How does a helical protein take hold of a site made mostly of loops? On this DUF4325 domain-containing protein from Pasteurellaceae, greasy side chains lie close to backbone groups, hydroxyls and charges of both signs. A binder has to cover the nonpolar parts while offering partners to any polar groups from which it strips water.

The target sequence: MIEKIRVADFSPVPFGRYPTDGNFSGQRFRRERLKNAFQNSENEKIQVDFNGIVPVGSSFLDESFGGLIRDEGMSFKDVWERLEIISDFPIYEIQIKNILQDAEEELKVNNSELE

The starting binder: SMKEKVEEALKKAEAMLGVLEQNVKKAEEMAKENGDEELKKAAEKYRKFYEILKKKKDENEENLEALKFLLFLGFMLSEMLDKAKDEARKRAAQ

Co-folded model of the target and the binder:
Amino acid sequence: MIEKIRVADFSPVPFGRYPTDGNFSGQRFRRERLKNAFQNSENEKIQVDFNGIVPVGSSFLDESFGGLIRDEGMSFKDVWERLEIISDFPIYEIQIKNILQDAEEELKVNNSELE
Amino acid sequence: SMKEKVEEALKKAEAMLGVLEQNVKKAEEMAKENGDEELKKAAEKYRKFYEILKKKKDENEENLEALKFLLFLGFMLSEMLDKAKDEARKRAAQ
């Protein structure tokens, strides 16, 4: 099954990292839309469509997608293999891949420090 | 059509400016609440940039290329504001 998430349905003007930054933050997008989509094992692909919005910045993307690994316990492989980015601007896919890779690397460093 | 493209770009620029004003206001409020002088200076600078972008939008409401450039500049300002707030959060947590 393919789940489709339109960022514009969440907000045409998403921004910020945390709810204290604004109503349509990356943390809220993760918790309200992305988490449930990825936790549903019937979803073989999750399409996230960025068309129709005012451009979002790295803080929104990092908290939304990087937080899937840092805070929701997912791996880079499981997220990236199911994730499909729909955008007229290819920069988002590149940014999100880097964000996911960096979040997994950060998690590995933090776990080794706890040992 | 060109007219439709200009109208769409103008709507996006207006929405962006609304979001930017809220973001500047949040940065100003955070600086006051935390007593954070670095964020205060950044928020003052970024409010000036916001006011320039707002004026340029009002001056260019029928100029597609100017509106596209304003959207790019607004994105950059939003990035700077978000980074400044993140840095202030790190300082407050120490």

Every structure and outcome here is computed, and none has been measured in an experiment. Each design is built from the best one so far, the reference, and compared with it.

What does N23Q do in the binder's first helix? The starting design has no reliable pose, so Asn23 has no contacts we can assign. The modelled interface improves, and this design becomes the reference. Gln23 rests against the target's Phe15, probably because an extra methylene lets the side chain reach the ring.

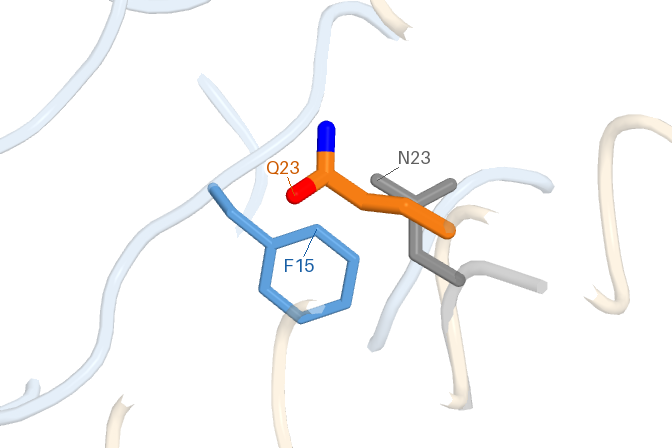
N23Q beside the target's Phe15, with the old side chain gray, the new one orange and target residues blue. Only one of the repeated predictions is pictured each time, with dashes for its possible hydrogen bonds; the text goes by what most predictions agree on, which may be fewer bonds.

What happens with Q23A+R89K? Gln23 touches the target's Phe15, while Arg89, in the third helix, lies against the target's Tyr18 and forms a salt bridge with its Asp21, near the like charge of its Arg17. The modelled interface deteriorates sharply, leaving no dependable pose. Alanine has little reach, and lysine keeps the charge without arginine's flat guanidinium group; either could be responsible.

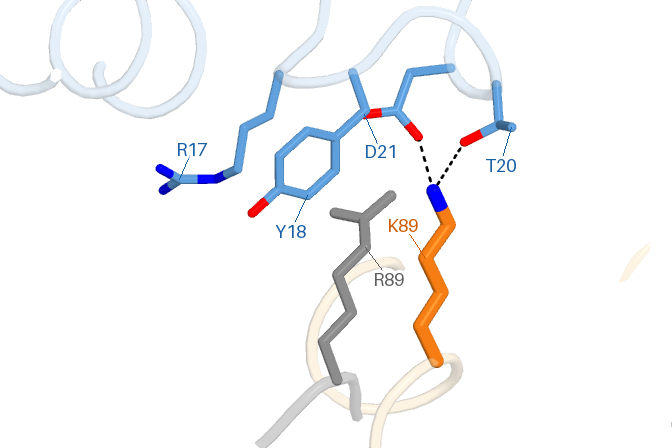
R89K with the target's Arg17, Tyr18, Thr20 and Asp21.

How does D82E+K85I fare? In the third helix, Asp82 sits against the target's Ser59, and Lys85 makes a salt bridge with the target's Asp21. Here the modelled interface improves, and both swaps are kept. Glu82 retains Ser59 and adds a hydrogen bond to the backbone of the target's Gly16, while Ile85 makes no lasting contact. The longer acid may be what helps, but we can only say that the pair outweighs the lost salt bridge.

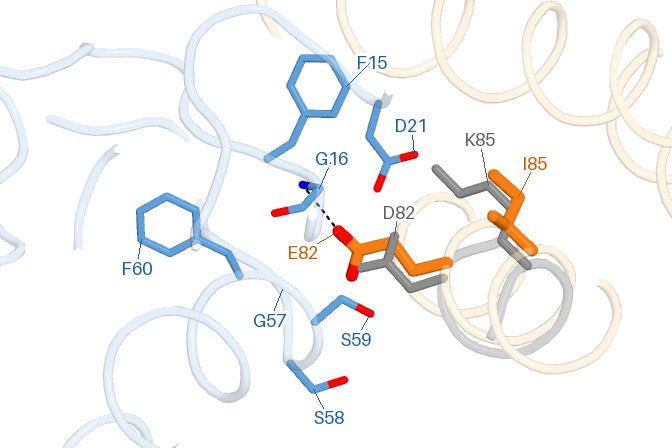
D82E+K85I with target residues including Gly16, Asp21 and Ser59.

What about A15L+K26M, both in the first helix? Ala15 grazes the target's Val13 and Val54, and Lys26 hydrogen-bonds to the backbone of the target's Thr20. The modelled interface deteriorates, so the reference stands. Leu15 packs against the target's Pro12 and Val13, Met26 against its Asp21, and the binder's Lys12 now leans on its Val54. Methionine cannot replace lysine's hydrogen bond, which may cost more than the added packing returns.

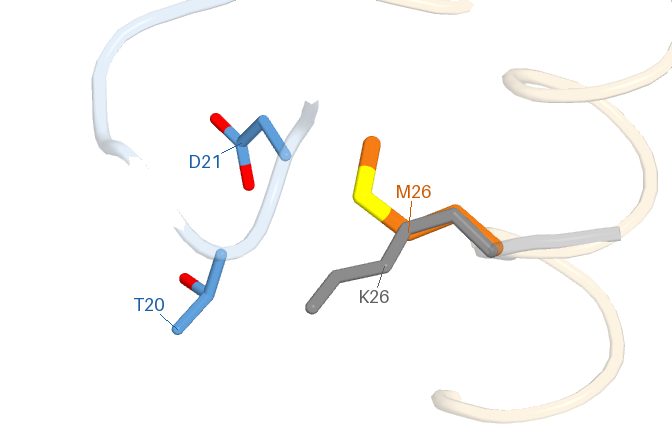
K26M with the target's Thr20 and Asp21.

Where does E79S+E82Y take us? Glu79, in the third helix, lies over the target's Gly57 and hydrogen-bonds to both backbone and side chain of its Ser58; Glu82 engages the target's Gly16 and Ser59. The modelled interface deteriorates severely, with no trustworthy pose. Serine is probably too short and tyrosine too bulky to stand in for these carboxylates, though their effects cannot be separated.

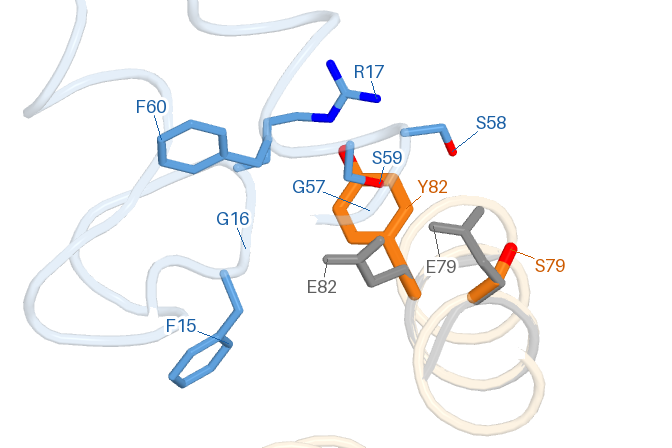
E79S+E82Y overlaid on the reference pose, with target residues including Gly16, Gly57, Ser58 and Ser59.

And F75L+E82R? Phe75, also in the third helix, packs against the target's Pro55, and Glu82 accepts the hydrogen bond from the target's Gly16. Again the modelled interface deteriorates greatly, and the binder finds no settled position. Leucine gives up an aromatic face well suited to proline, and arginine puts a donor where an acceptor was. Both are plausible causes.

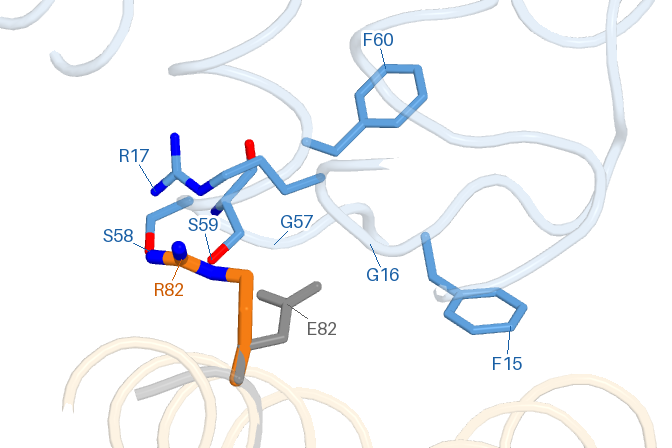
E82R overlaid on the reference pose, with target residues including Gly16, Arg17 and Ser59.

What comes of Q22K+Q23R? These neighbouring glutamines in the first helix both lie against the target's Phe15. The result is a steep deterioration of the modelled interface, without a credible pose. Cations can pair with aromatic rings, but two long, charged side chains may fit this spot less well than neutral amides.

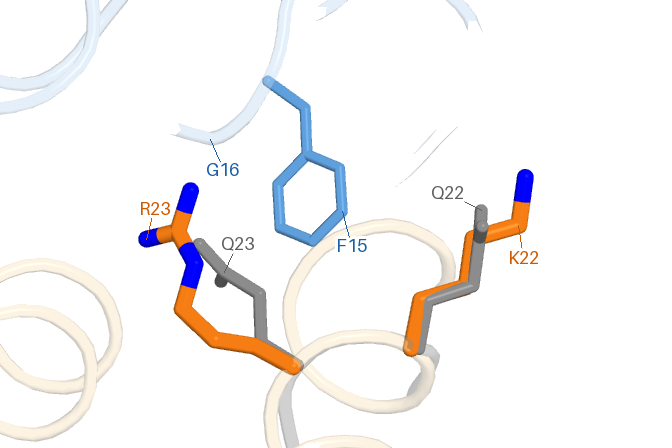
Q22K+Q23R with the target's Phe15 and Gly16.

What does E82L do alone? Glu82 bonds to the backbone of the target's Gly16 and touches its Ser59. The modelled interface deteriorates drastically and the pose becomes uncertain, this time through a single swap. Leucine is about the size of glutamate but has no charge and cannot accept a hydrogen bond. With aspartate tolerated, and tyrosine and arginine appearing only in unsuccessful designs, this position seems to want a carboxylate.

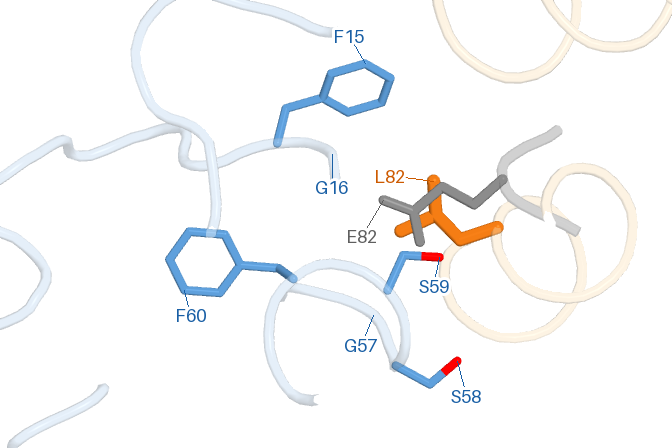
E82L with target residues including Gly16, Ser58 and Ser59.

How does R89M compare? Arg89 lies along the target's Tyr18 and pairs with its Asp21. A large deterioration of the modelled interface follows, and no pose can be trusted. Methionine is long and flexible but cannot form the salt bridge. Since the lysine design also fares poorly, the guanidinium's shape may matter along with its charge.

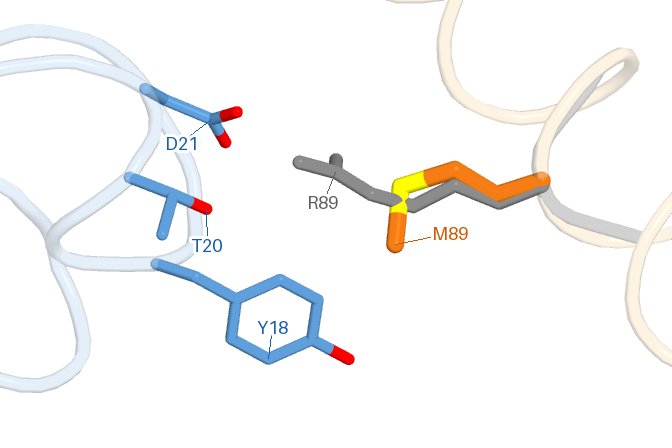
R89M overlaid on the reference pose, with the target's Tyr18, Thr20 and Asp21.

What should we expect from K12I+G74A? Lys12, in the first helix, only brushes the target's Val54, and Gly74, in the third, has no regular contact. The modelled interface improves, giving a new reference. Ile12 lightly touches the target's Val54 and Pro55, and Ala74 still stays clear. Elsewhere the binder's Phe75 gains the target's Gly57 and the binder's Asp86 gains the target's Arg17, while the binder's Val19 loses the target's Val13. Isoleucine may suit the nonpolar edge, and alanine may steady the helix, but neither is tested alone.

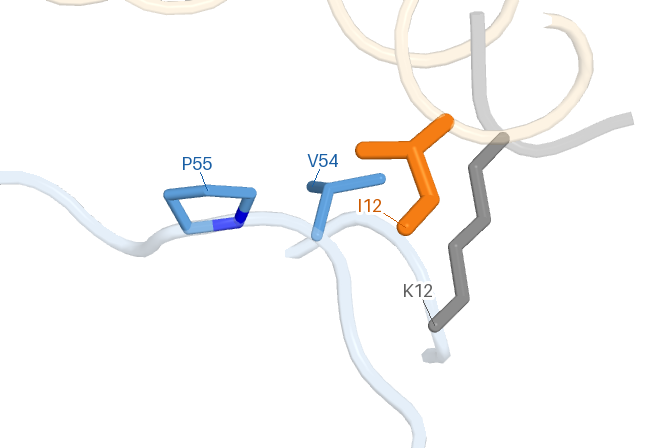
K12I with the target's Val54 and Pro55.

What is the effect of I12H+E79K? Ile12 skims the target's Val54 and Pro55, and Glu79 holds the target's Ser58 through hydrogen bonds. The modelled interface deteriorates heavily, with no clear placement of the binder. The charge reversal is the likelier cause, since lysine cannot accept hydrogen bonds as glutamate does, although histidine may contribute.

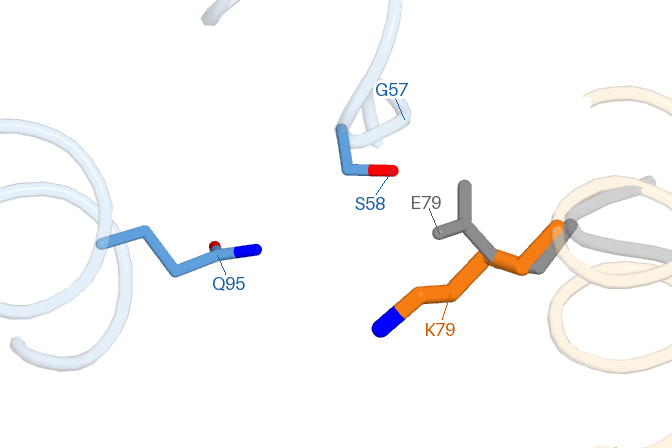
E79K overlaid on the reference pose, with the target's Gly57, Ser58 and Gln95.

How does A15L+L81I turn out? Ala15 is just within reach of the target's Val13 and Val54, while Leu81, in the third helix, has no sustained contact. This pair improves the modelled interface and is carried forward. Leu15 packs against both valines, and Ile81 remains out of contact. The binder's Val19 regains the target's Val13, and the binder's Phe75 adds the target's Val56. Leucine plausibly fills a hydrophobic gap. That casts suspicion on K26M in the earlier A15L design, although the reference has changed in between.

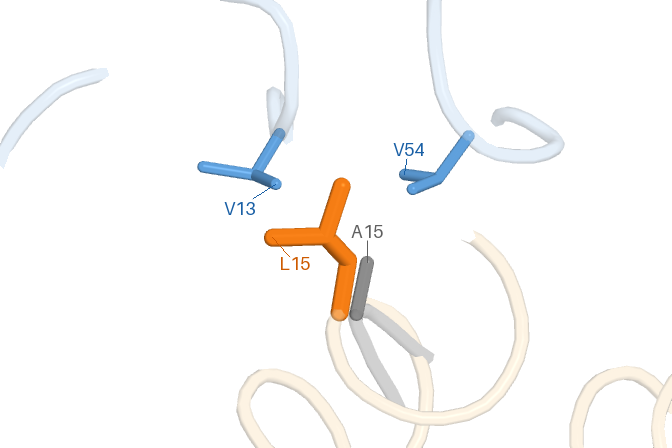
A15L with the target's Val13 and Val54.

What follows from V19L+D86G? Val19, in the first helix, sits against the target's Val13 and Phe15; Asp86, in the third, packs and forms a salt bridge with the target's Arg17. The modelled interface deteriorates dramatically, and no pose is convincing. Leucine may crowd a space that valine already fills, while glycine removes the ion pair and tends to loosen a helix.

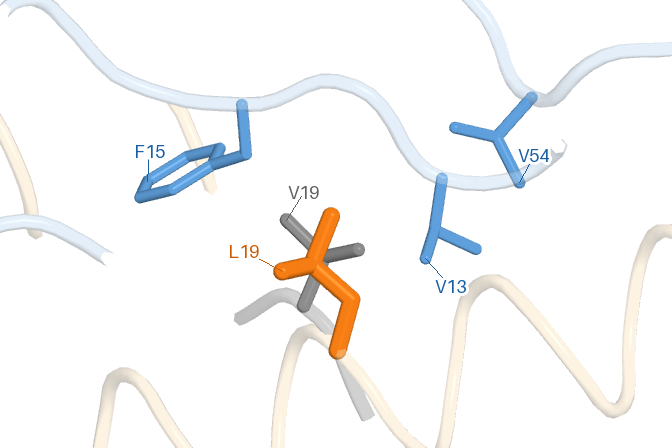
V19L with the target's Val13, Phe15 and Val54.

What of L15I+R89G? Leu15 covers the target's Val13 and Val54, and Arg89 spans the target's Tyr18 and Asp21. We see a major deterioration in the modelled interface and no reliable pose. Given the methionine result, losing the arginine could explain this by itself, so we learn little about isoleucine at position 15.

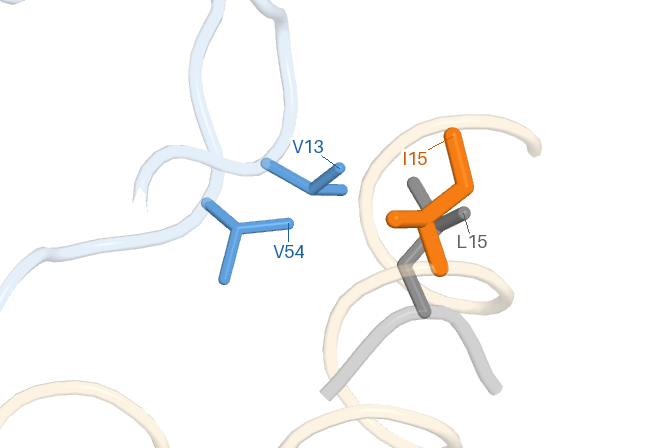
L15I with the target's Val13 and Val54.

How does the binder respond to D86E+R89L? Asp86 pairs with the target's Arg17, and Arg89 with the target's Asp21 beside its Tyr18. The modelled interface deteriorates profoundly, leaving the pose unresolved. Leucine, like methionine, cannot make the salt bridge. Glutamate preserves the charge at position 86, and any effect of its length is masked.

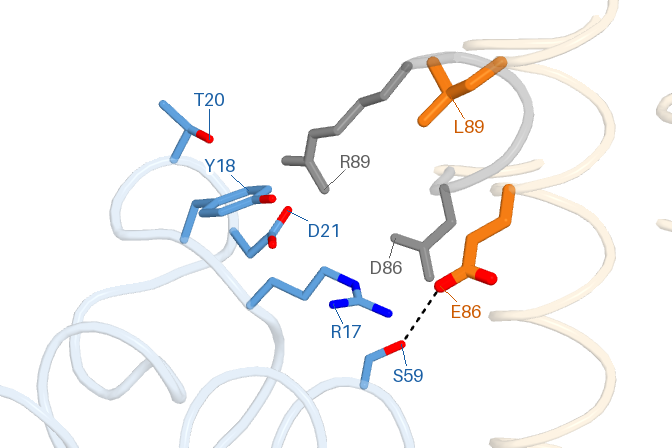
D86E+R89L with target residues including Arg17, Tyr18 and Asp21.

What does I12V+E79K bring? Ile12 has a light touch on the target's Val54 and Pro55, and Glu79 meets the target's Gly57 and Ser58. The modelled interface deteriorates sharply, and no dependable pose emerges. Isoleucine to valine is a mild change at a marginal contact, so the shared E79K becomes a stronger suspect, though it is never tested alone.

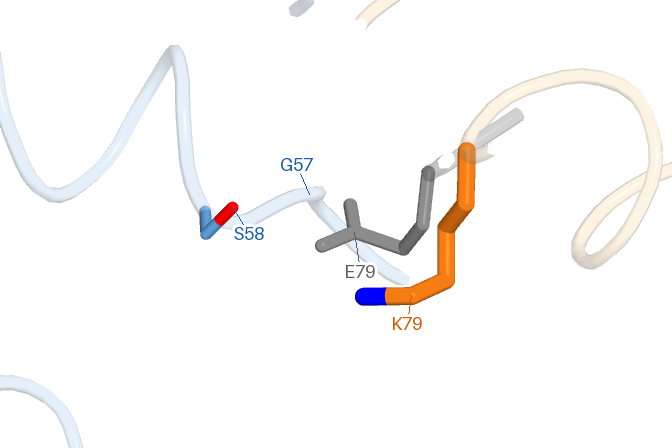
E79K with the target's Gly57 and Ser58.

What happens with E62K+L73K? Neither Glu62, in a binder loop, nor Leu73, in the third helix, is in steady contact with the target. The modelled interface improves, and this design takes over as the reference. Neither lysine makes a steady contact either, so the contacts do not explain the gain. An indirect effect through overall charge or the binder's own fold is possible.

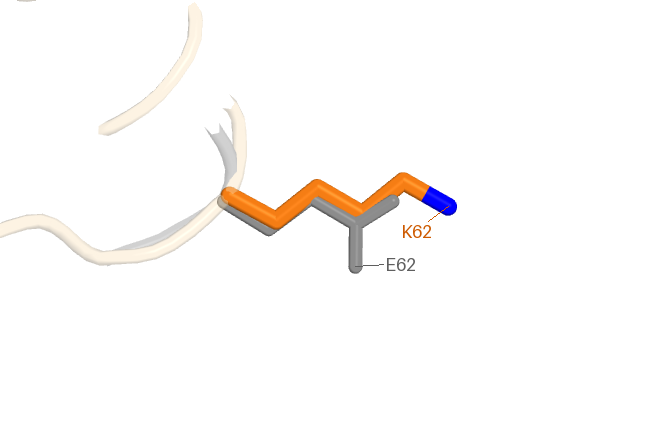
E62K, with no target residue near enough to be drawn.

And how does Q22T+K26E do? Gln22 rests on the target's Phe15; Lys26 now packs against the target's Thr20 and Asp21, bonding to the backbone of the first and forming a salt bridge with the second. The modelled interface deteriorates severely, without a credible pose. Glutamate would face a like charge and, like methionine, cannot donate the hydrogen bond. Threonine may also fall short of the ring.

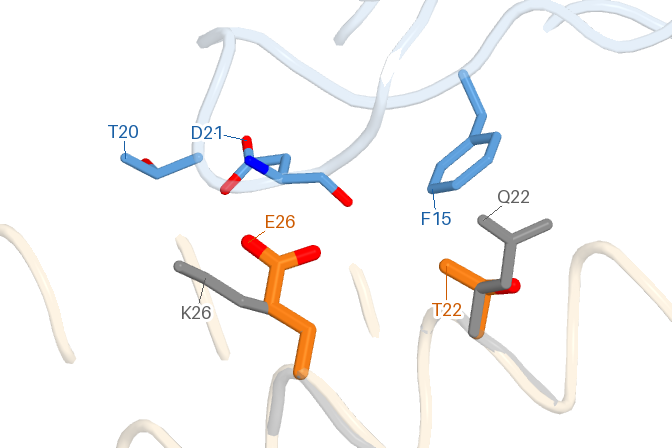
Q22T+K26E overlaid on the reference pose, with the target's Phe15, Thr20 and Asp21.

The best design is therefore the one that adds E62K+L73K to the retained N23Q, D82E+K85I, K12I+G74A and A15L+L81I. Its modelled interface is greatly improved over the start and is predicted with confidence.

Its sequence: SMKEKVEEALKIAELMLGVLEQQVKKAEEMAKENGDEELKKAAEKYRKFYEILKKKKDENEKNLEALKFLLFKAFMLSEMIEKAIDEARKRAAQ

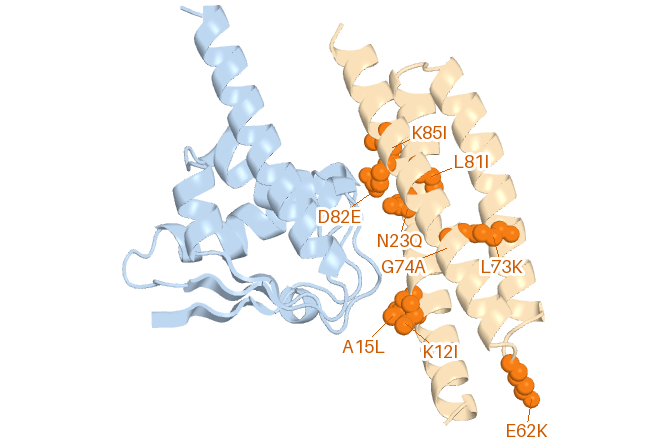
The final complex, with the target pale blue, the binder pale orange and side chains that differ from the start as orange spheres.

So what does this target want from a binder? The predictions favor two helices sharing the work. On the first, nonpolar Leu15 and Val19 cover the target's Val13, Val54 and Phe15, and neutral Gln22 and Gln23 also lie against that ring. The binder's Lys26 supplies a donor for the backbone of the target's Thr20 and a positive charge for its Asp21.

On the third helix, the predictions favor aromatic Phe75 over the target's Pro55, Val56 and Gly57, followed by three acids: Glu79 for the target's Ser58, Glu82 at its Ser59, and Asp86 for its Arg17. In the final model the binder's Glu82 lacks the earlier bond to the target's Gly16 and sits near the like charge of its Asp21, so that bond may not be the whole reason for an acid there. The binder's Arg89 completes the interface against the target's Tyr18 and Asp21.

The clearest predicted warnings, each from a single swap, are against trading the binder's Glu82 or Arg89 for a hydrophobic side chain. Paired swaps also argue against reversing or removing the charge at binder positions 26 and 79, and more tentatively against disturbing the two glutamines, Val19, Phe75 or Asp86. The models favor nonpolar bulk where the target is nonpolar, and matched charges and hydrogen-bond partners where it is polar.